Antibody Fv designs against a toxin from unclassified Opitutaceae

The target was a toxin from unclassified Opitutaceae, or possibly one domain of it.

Target sequence: MSRYHLTPVALADATSIQDYIAQDSPGAAVRWLDALEQLLSRLAENPQMGRPREELRPRLRSIPLGRYVVFYRESKRGVEIIRVLHSARDIQTLFSRS

Starting Fv, numbered sequentially along each chain (H: marks heavy-chain residues, L: marks light-chain residues, and target residues have no prefix): VH: EVQLVESGGGLVQPGKSLKLSCEASGFNIDFPHMHWVRQAPGRGLESVAYIGFLGKKKKYADAVKGRFTVSRDNAKNLLFLQMNILKSEDTAMYYCARRFQGKFYWGQGTMVTVSS VL: DIQMTQSPSSLPASLGDRVTINCQASQDVDDLVNWYQQKPGKAPKLLIYYADTLADGVPSRFSGSGSGRDSSFTISSLESEDIGSYYCQQFVESLVTFGPGTKLEIK

Predicted complex (target, then binder):
Amino acid sequence: MSRYHLTPVALADATSIQDYIAQDSPGAAVRWLDALEQLLSRLAENPQMGRPREELRPRLRSIPLGRYVVFYRESKRGVEIIRVLHSARDIQTLFSRS
Amino acid sequence: EVQLVESGGGLVQPGKSLKLSCEASGFNIDFPHMHWVRQAPGRGLESVAYIGFLGKKKKYADAVKGRFTVSRDNAKNLLFLQMNILKSEDTAMYYCARRFQGKFYWGQGTMVTVSS
Amino acid sequence: DIQMTQSPSSLPASLGDRVTINCQASQDVDDLVNWYQQKPGKAPKLLIYYADTLADGVPSRFSGSGSGRDSSFTISSLESEDIGSYYCQQFVESLVTFGPGTKLEIK
């Protein structure tokens, strides 16, 4: 069975985004969360859907969700969600590594 | 597919405690919001408790605040409702539920009867 | 808390009638309203979600509409199997709330 798993940081990302949207529109926050969950389910079934992002991290992929971008890697049983970030953020700085 | 099965109901005396369980399958329990909803015999549906991401955010109906605690064990795919200081007004069928894409999925319920 | 009200509370109707049940929220719930049918002794059955979308396997005689604070649910031609109680539910807030219910009876 294909599955998705959010890292602790990705869970915090999604929670912060939901809370941010809810300040303006609680209904929009609910719909955003539903859309995210649907996208993650689709990614678990088809891990290759997203664009490769090797320039950020090995085997990293990304896929847009409105004004946000979901970053993930394929795993043995589906996908691991690494981050959920606003598209306007400095992505390279956030994925800087040693 | 989403499946929810409640258990742990029964007959208890006022002032006593009872712990309900809900076994969940067909989805990642770490992520979704989970609900407990009850219905007294001959009455309408009443939300009791809510638990959110990783079990951190919890909300309770005023009628049960301070007496009921919702929790979950993600490794076992279990949702719990600890009910303390039970009152006759808590007599109801208890359902667990989760929302997926606007649809609420319900278990068949477990009956709790609080009677002397 | 968002309170939900329903009207009417009891609705006697004849087979073939068009029946409508109304639901009003104490504040804006957008189209985040679901409708349920409940038969005696059974769990609630989802009929309509997101105010106007039919759940899988639900007959097309059922419909819903609404946004903001007001929503409605309609059975275009009442059938005997439609006896039961009907509930609206908002899910804008984490702790969801239900209308008090409408008991639909065939005369």

Nothing was measured in the lab; all structures and effects on binding were computed predictions.

H:Phe100Lys was evaluated for its effect on binding, and the prediction was neutral. In the parent (the best design so far, here the starting Fv), this CDR-H3 ring lay against Glu37. The lysine only grazed that glutamate and formed no salt bridge, so a nearby opposite charge brought no evident benefit. The parent was kept.

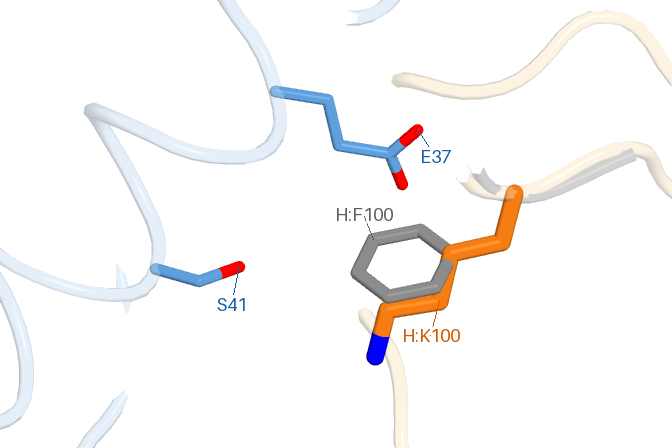
H:Phe100Lys is shown near Glu37 and Ser41, with the old side chain gray, the new one orange and target residues blue. The close-ups each come from a single predicted structure, whose polar contacts are dashed; the discussion ignores those that don't recur across predictions.

With H:Arg98Phe, L:Leu32Trp and L:Tyr50Ile together, predicted binding went down sharply. In the parent, H:Arg98 in CDR-H3 formed a salt bridge with Glu37, L:Leu32 in CDR-L1 rested on Gly27 and Val30, and L:Tyr50 in CDR-L2 lay against Arg31 while hydrogen bonding to Asp34. Phenylalanine and isoleucine could not supply those polar bonds, a plausible cost, but the variant could not be placed reliably on the target. The edits were dropped.

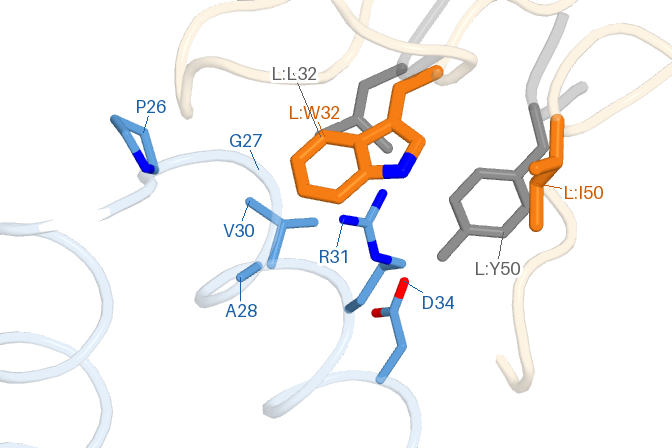
L:Leu32Trp and L:Tyr50Ile are shown with target residues including Gly27, Val30, Arg31 and Asp34.

The binder was next altered by H:Asn28Phe, H:Phe53Tyr and L:Leu32Glu. Its predicted grip was greatly loosened. H:Asn28 in CDR-H1 had hydrogen bonded to the Tyr4 backbone, and H:Phe53 in CDR-H2 had covered Leu11 and Leu33. The edits removed a hydrogen-bonding amide, added a hydroxyl near leucines and put a charge near Val30. Any of these might have hurt, but with no trustworthy structure the cause remained open. None was kept.

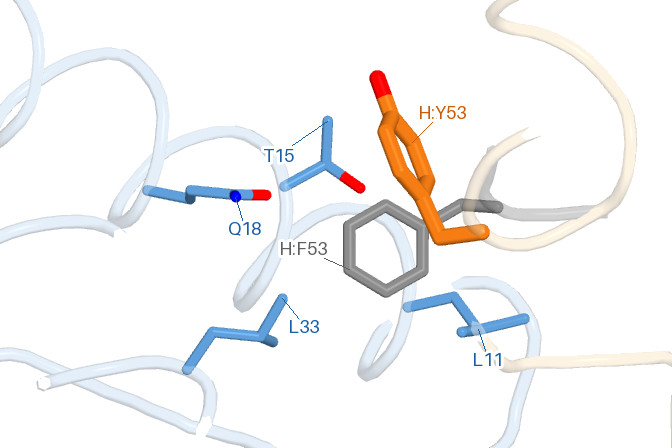
H:Phe53Tyr is laid onto the parent's pose beside target Leu11, Thr15, Gln18 and Leu33.

The design carrying H:Phe31Leu and H:Gly102Ala was predicted to bind less tightly than the parent. H:Phe31 in CDR-H1 had reached Leu6, Leu33, Leu36 and Glu37, whereas the smaller leucine met Tyr4 and Glu37 and left the hydrophobic cluster. In CDR-H3, the alanine lost the backbone hydrogen bond that glycine had made to Asp34. H:Gln101 traded its packing against Gln38 for a hydrogen bond, which apparently did not compensate. Both edits were set aside.

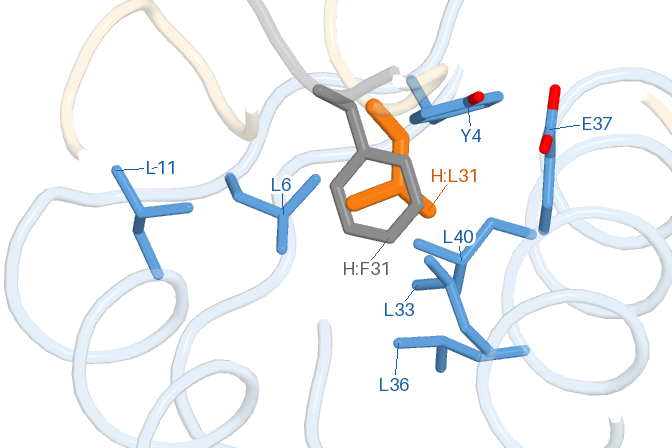
H:Phe31Leu is shown among target residues including Tyr4, Leu6, Leu33, Leu36 and Glu37.

In the design with H:Phe31Thr, H:His33Ser and L:Tyr50Gly, the modelled interaction was weakened. The threonine touched and hydrogen bonded to Tyr4 but gave up the leucine cluster. The serine, also in CDR-H1, lost histidine's contact with Leu33, and the glycine lost both Arg31 and Asp34. H:Phe53 gained Leu6 and L:Asp30 formed a salt bridge with Arg31, yet removing the rings seemed to cost more than these contacts returned. The parent stayed.

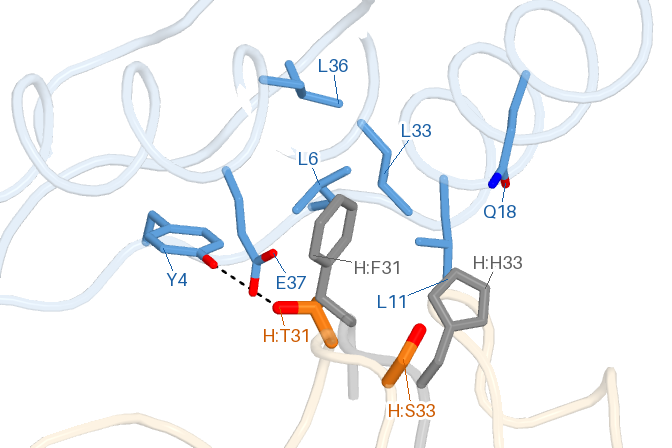
H:Phe31Thr and H:His33Ser are shown with target residues including Tyr4, Leu6, Leu33 and Glu37.

When H:Leu54Asn was evaluated, the computed effect on binding was neutral. This CDR-H2 leucine had touched Leu11, while the asparagine found no lasting partner. The salt bridge from H:Lys57 to Asp19 also disappeared, and H:Gln101 gained a hydrogen bond to Gln38. Perhaps the lost contacts mattered little, or the new bond offset them. The edit was not carried forward.

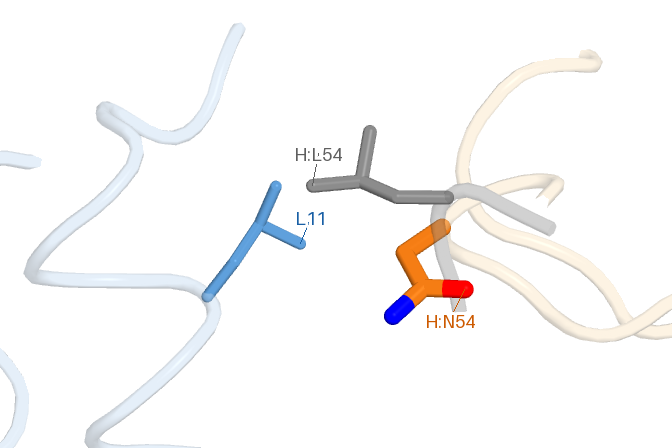
H:Leu54Asn is shown beside target Leu11.

With H:Gln101Ala and L:Val92Leu, predicted binding went up. The alanine in CDR-H3 still touched Gln38, and its neighbor H:Phe100 now reached that residue too. In CDR-L3, leucine sat against Pro26 as valine had. Trimming the flexible glutamine may have made room for the ring, or the longer leucine may have fitted the proline better; neither edit was tried alone. This design became the parent.

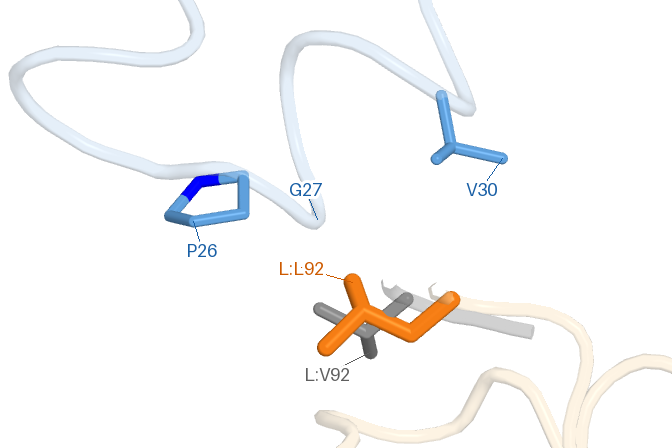
L:Val92Leu is shown with target Pro26, Gly27 and Val30.

The new parent was altered by L:Leu32His, and its modelled grip remained about as it was. The leucine had contacted Val30. Histidine kept that contact, leaned on Gly27 and hydrogen bonded to its backbone. The added bond may only have repaid the cost of taking a polar ring out of water. Leucine was retained.

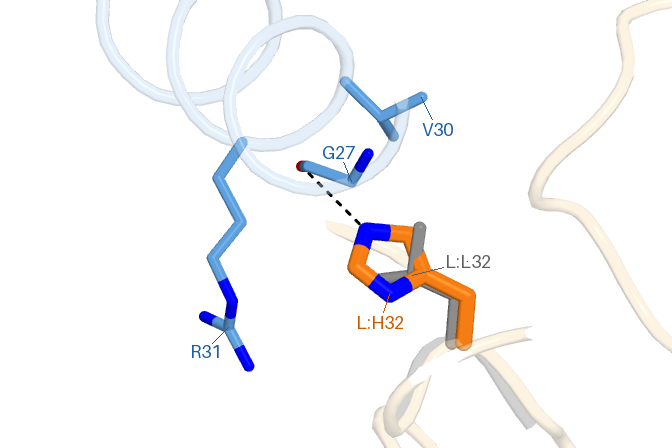
L:Leu32His is shown with target Gly27, Val30 and Arg31.

The complex with the H:Phe100Leu design was predicted to be less tight than the parent's. Phenylalanine had spanned Glu37 and Gln38, but leucine reached only Glu37, while H:Phe53 picked up Leu11. Lysine had been tolerated here before the ring touched Gln38, which suggested that the ring became more valuable once it made that contact. Phenylalanine stayed.

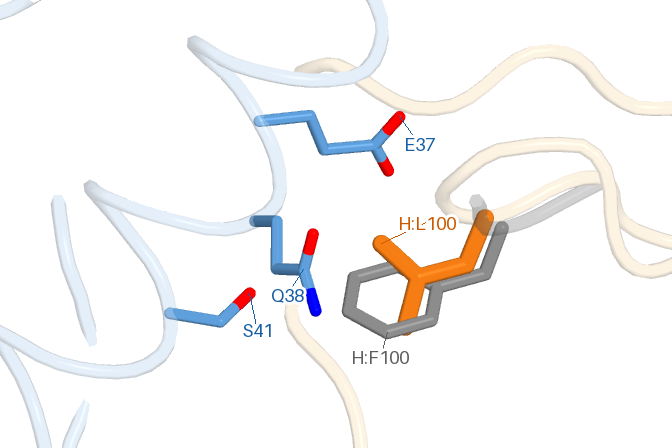
H:Phe100Leu is shown with target Glu37, Gln38 and Ser41.

In the H:Phe31Tyr design, the predicted interaction was strengthened. In the parent, phenylalanine touched Tyr4, Leu6 and Glu37. Tyrosine lay along the target's strand at Tyr4, His5 and Leu6, hydrogen bonding to His5 and to the Leu6 backbone. Nearby, H:Asn28 gained contact with Met1 and a hydrogen bond to the Ser2 backbone, while H:His33 eased off Leu33. Unlike the earlier leucine and threonine, tyrosine offered both a broad ring and a hydroxyl, which probably suited a strand with backbone groups available for bonding. The edit was carried forward.

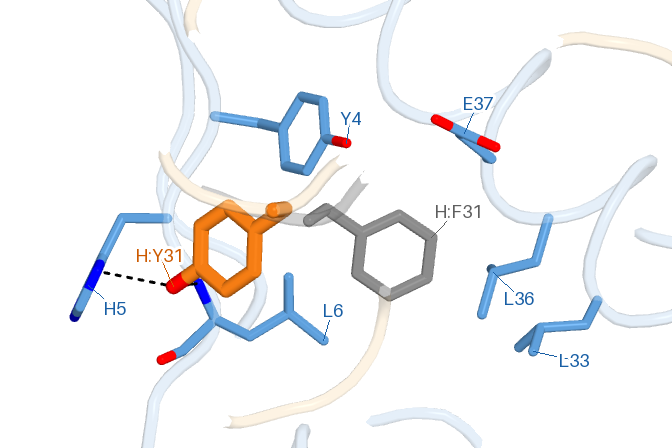
H:Phe31Tyr is shown with target residues including Tyr4, His5, Leu6 and Glu37.

H:Asn28Trp, H:Gly102Arg and L:Tyr50Trp were evaluated together, and the prediction for binding was strongly unfavorable. H:Trp28 left the target's N-terminus for His5 and Arg77. H:Arg102 formed a salt bridge with Asp34, while L:Trp50 touched Arg31 and Asp34 without tyrosine's hydrogen bond. The binder shifted, perhaps to accommodate the bulk. It gained contacts with Ala12, Thr15 and Leu33, but H:Tyr31 lost its packing against His5 and its bond to the Leu6 backbone, and H:Phe53 lost Glu37. The edits were discarded.

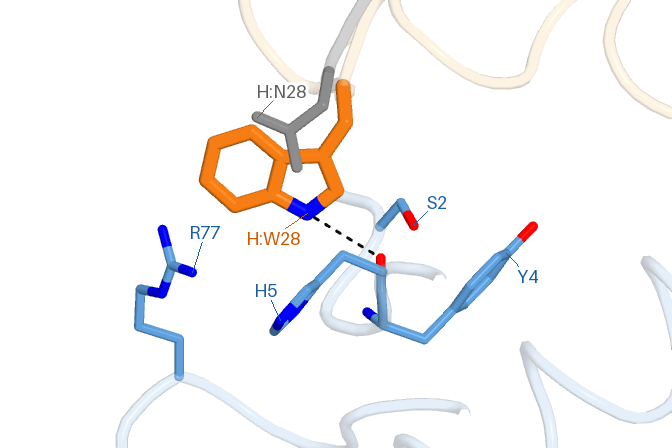
H:Asn28Trp is shown with target Ser2, Tyr4, His5 and Arg77, with the parent laid onto the new pose.

With H:Asn28Ser, L:Val29Ile and L:Phe91Ser, predicted binding stayed roughly level. H:Ser28 still touched Arg3 but lost Met1 and the hydrogen bonds to Ser2 and Arg3. Neither L:Val29 nor L:Ile29, in CDR-L1, engaged the target steadily, and L:Ser91 in CDR-L3 only brushed Val30, where the ring had rested. The lost contacts thus appeared to contribute little, unless the edits offset one another. The parent was unchanged.

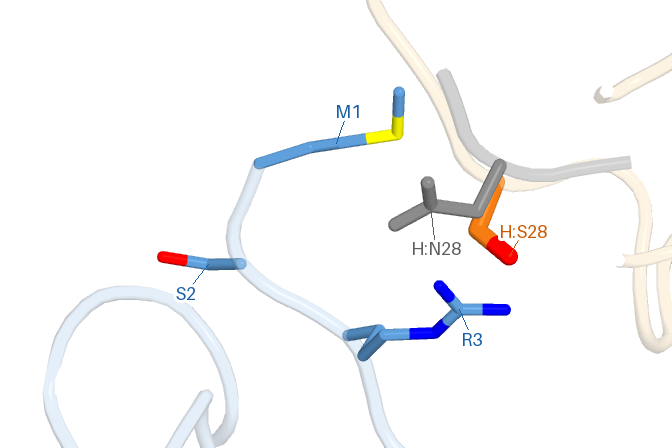
H:Asn28Ser is shown with target Met1, Ser2 and Arg3.

The binder was then altered by H:His33Gln, which left its computed grip much the same. Both side chains only skimmed Leu33, Asp34 and Glu37, and the one contact lost was between H:Asn28 and Met1. This loosely engaged position seemed to accept another polar residue of similar size. Histidine was kept.

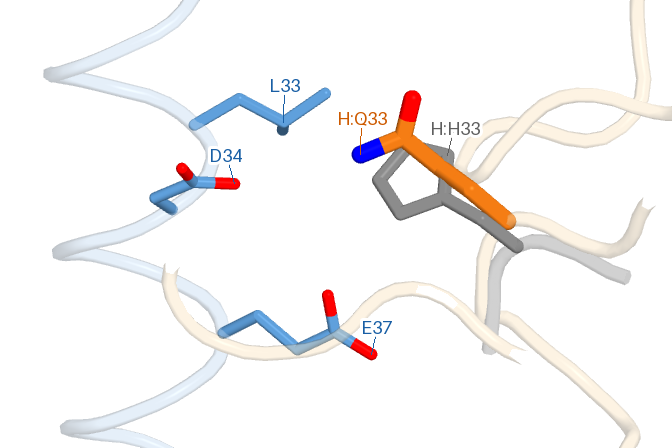
H:His33Gln is shown with target Leu33, Asp34 and Glu37.

The L:Asp30Gly design was predicted to bind about as tightly as the parent. This CDR-L1 aspartate made only marginal contact with Ser25, Gly27 and Ala28, and glycine made none that lasted. Those residues offered no countercharge, so there was probably little to lose. The edit was not adopted.

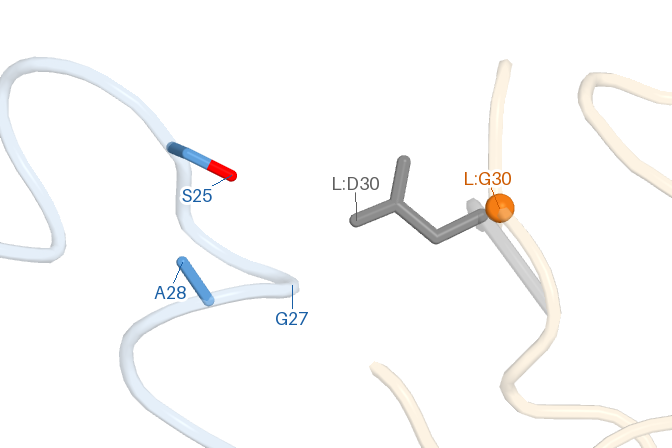
L:Asp30Gly is shown with target Ser25, Gly27 and Ala28.

In the H:Arg99Val design, the modelled interaction was weakened. The CDR-H3 arginine had formed a salt bridge with Asp34, whereas the short, uncharged valine merely grazed Glu37. H:Ala101 gained a backbone hydrogen bond to Asp34 and H:Leu54 reached Thr15, but these apparently could not replace the charge pair. Arginine was retained.

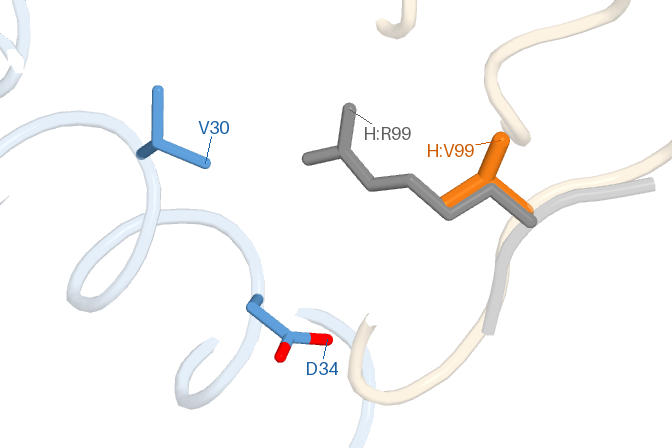
H:Arg99Val is shown with target Val30 and Asp34.

H:Asn28Ala, H:Lys56Gly and H:Phe104Tyr were evaluated as a set, and the predicted effect on binding was favorable. The alanine still touched Arg3 but gave up Met1 and asparagine's hydrogen bonds, much as serine had. The edited residues in CDR-H2 (H:56) and CDR-H3 (H:104) had no stable contact with the target before or after. The contacts did not explain the gain, and no single edit could be credited. This design became the parent.

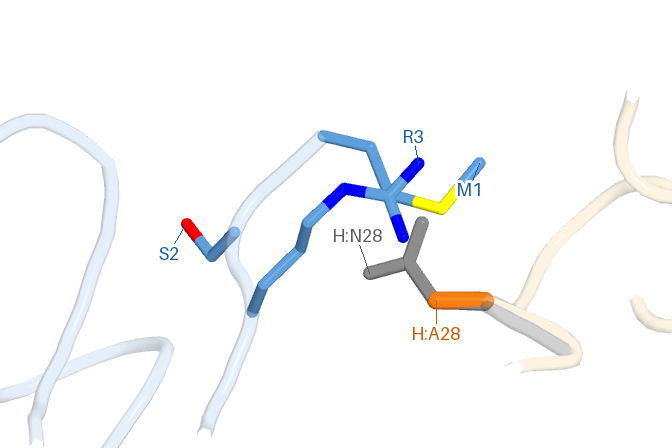
H:Asn28Ala is shown with target Met1, Ser2 and Arg3.

With H:Arg98Asn and L:Leu92Lys, predicted binding fell steeply. The asparagine lost the salt bridge to Glu37 and found no other steady partner. The lysine still lay against Pro26, though it brought a charge to a nonpolar contact. CDR-H1 contacts also changed: H:Ala28 left Arg3 for Tyr4, forming a backbone hydrogen bond, H:Ile29 touched Tyr4, and H:Tyr31 lost Tyr4 and its bond to His5. Both designs lacking H:Arg98 fared far worse, which implicated its salt bridge, although each carried other edits. The parent was kept.

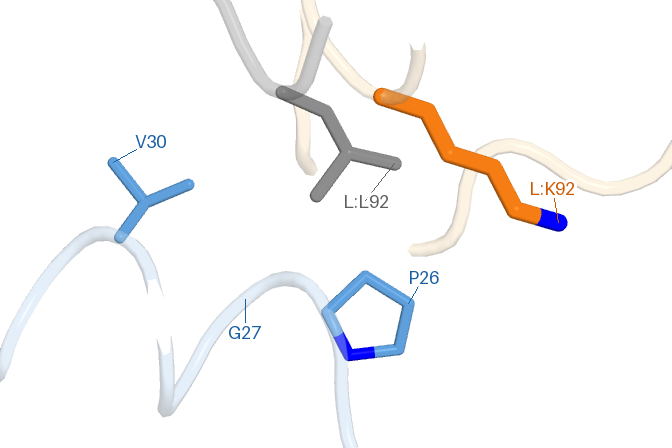
L:Leu92Lys is shown with target Pro26, Gly27 and Val30.

The best design overall carried H:Asn28Ala, H:Phe31Tyr, H:Lys56Gly, H:Gln101Ala, H:Phe104Tyr and L:Val92Leu. It was predicted to bind far better than the starting Fv, and its interface was modelled with confidence.

Final sequence: VH: EVQLVESGGGLVQPGKSLKLSCEASGFAIDYPHMHWVRQAPGRGLESVAYIGFLGGKKKYADAVKGRFTVSRDNAKNLLFLQMNILKSEDTAMYYCARRFAGKYYWGQGTMVTVSS VL: DIQMTQSPSSLPASLGDRVTINCQASQDVDDLVNWYQQKPGKAPKLLIYYADTLADGVPSRFSGSGSGRDSSFTISSLESEDIGSYYCQQFLESLVTFGPGTKLEIK

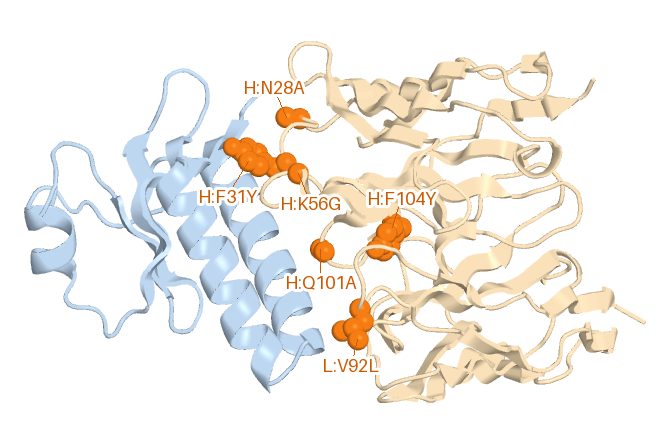
The whole final complex is shown with the target pale blue, the binder pale orange and side chains that differ from the start as orange spheres.

Taken together, the predictions favored a binder that met the target's helical acids with arginines: H:Arg99 for Asp34 and, on less direct evidence, H:Arg98 for Glu37. Single edits also supported tyrosine at H:31, to cover and hydrogen bond with the strand from Tyr4 to Leu6, and phenylalanine over leucine at H:100, where the final ring spanned Glu37, Gln38 and Ser41 beside the small H:Ala101.

Around these positions, the favored design placed H:Phe53 and H:Leu54 over the hydrophobic surface formed by Tyr4, Leu11, Ala14 and Leu33, and L:Leu32, L:Phe91 and L:Leu92 over Pro26, Gly27 and Val30, although H:54, L:32 and L:91 had tolerated uncharged polar replacements. L:Tyr50 engaged Arg31 and Asp34, while H:Asp30 and L:Asp31, neither ever edited, paired with Arg3 and Arg31 respectively. H:His33 and L:Asp30 each accepted a replacement with little effect.

The predictions disfavored designs that removed either arginine or the ring at H:31. They also disfavored combinations that crowded bulky residues into H:28, H:102 and L:50, or that included a charge at L:32 or L:92, though those edits were never isolated. A new hydrogen bond or salt bridge was no guarantee of tighter predicted binding, particularly when established contacts were lost along with it.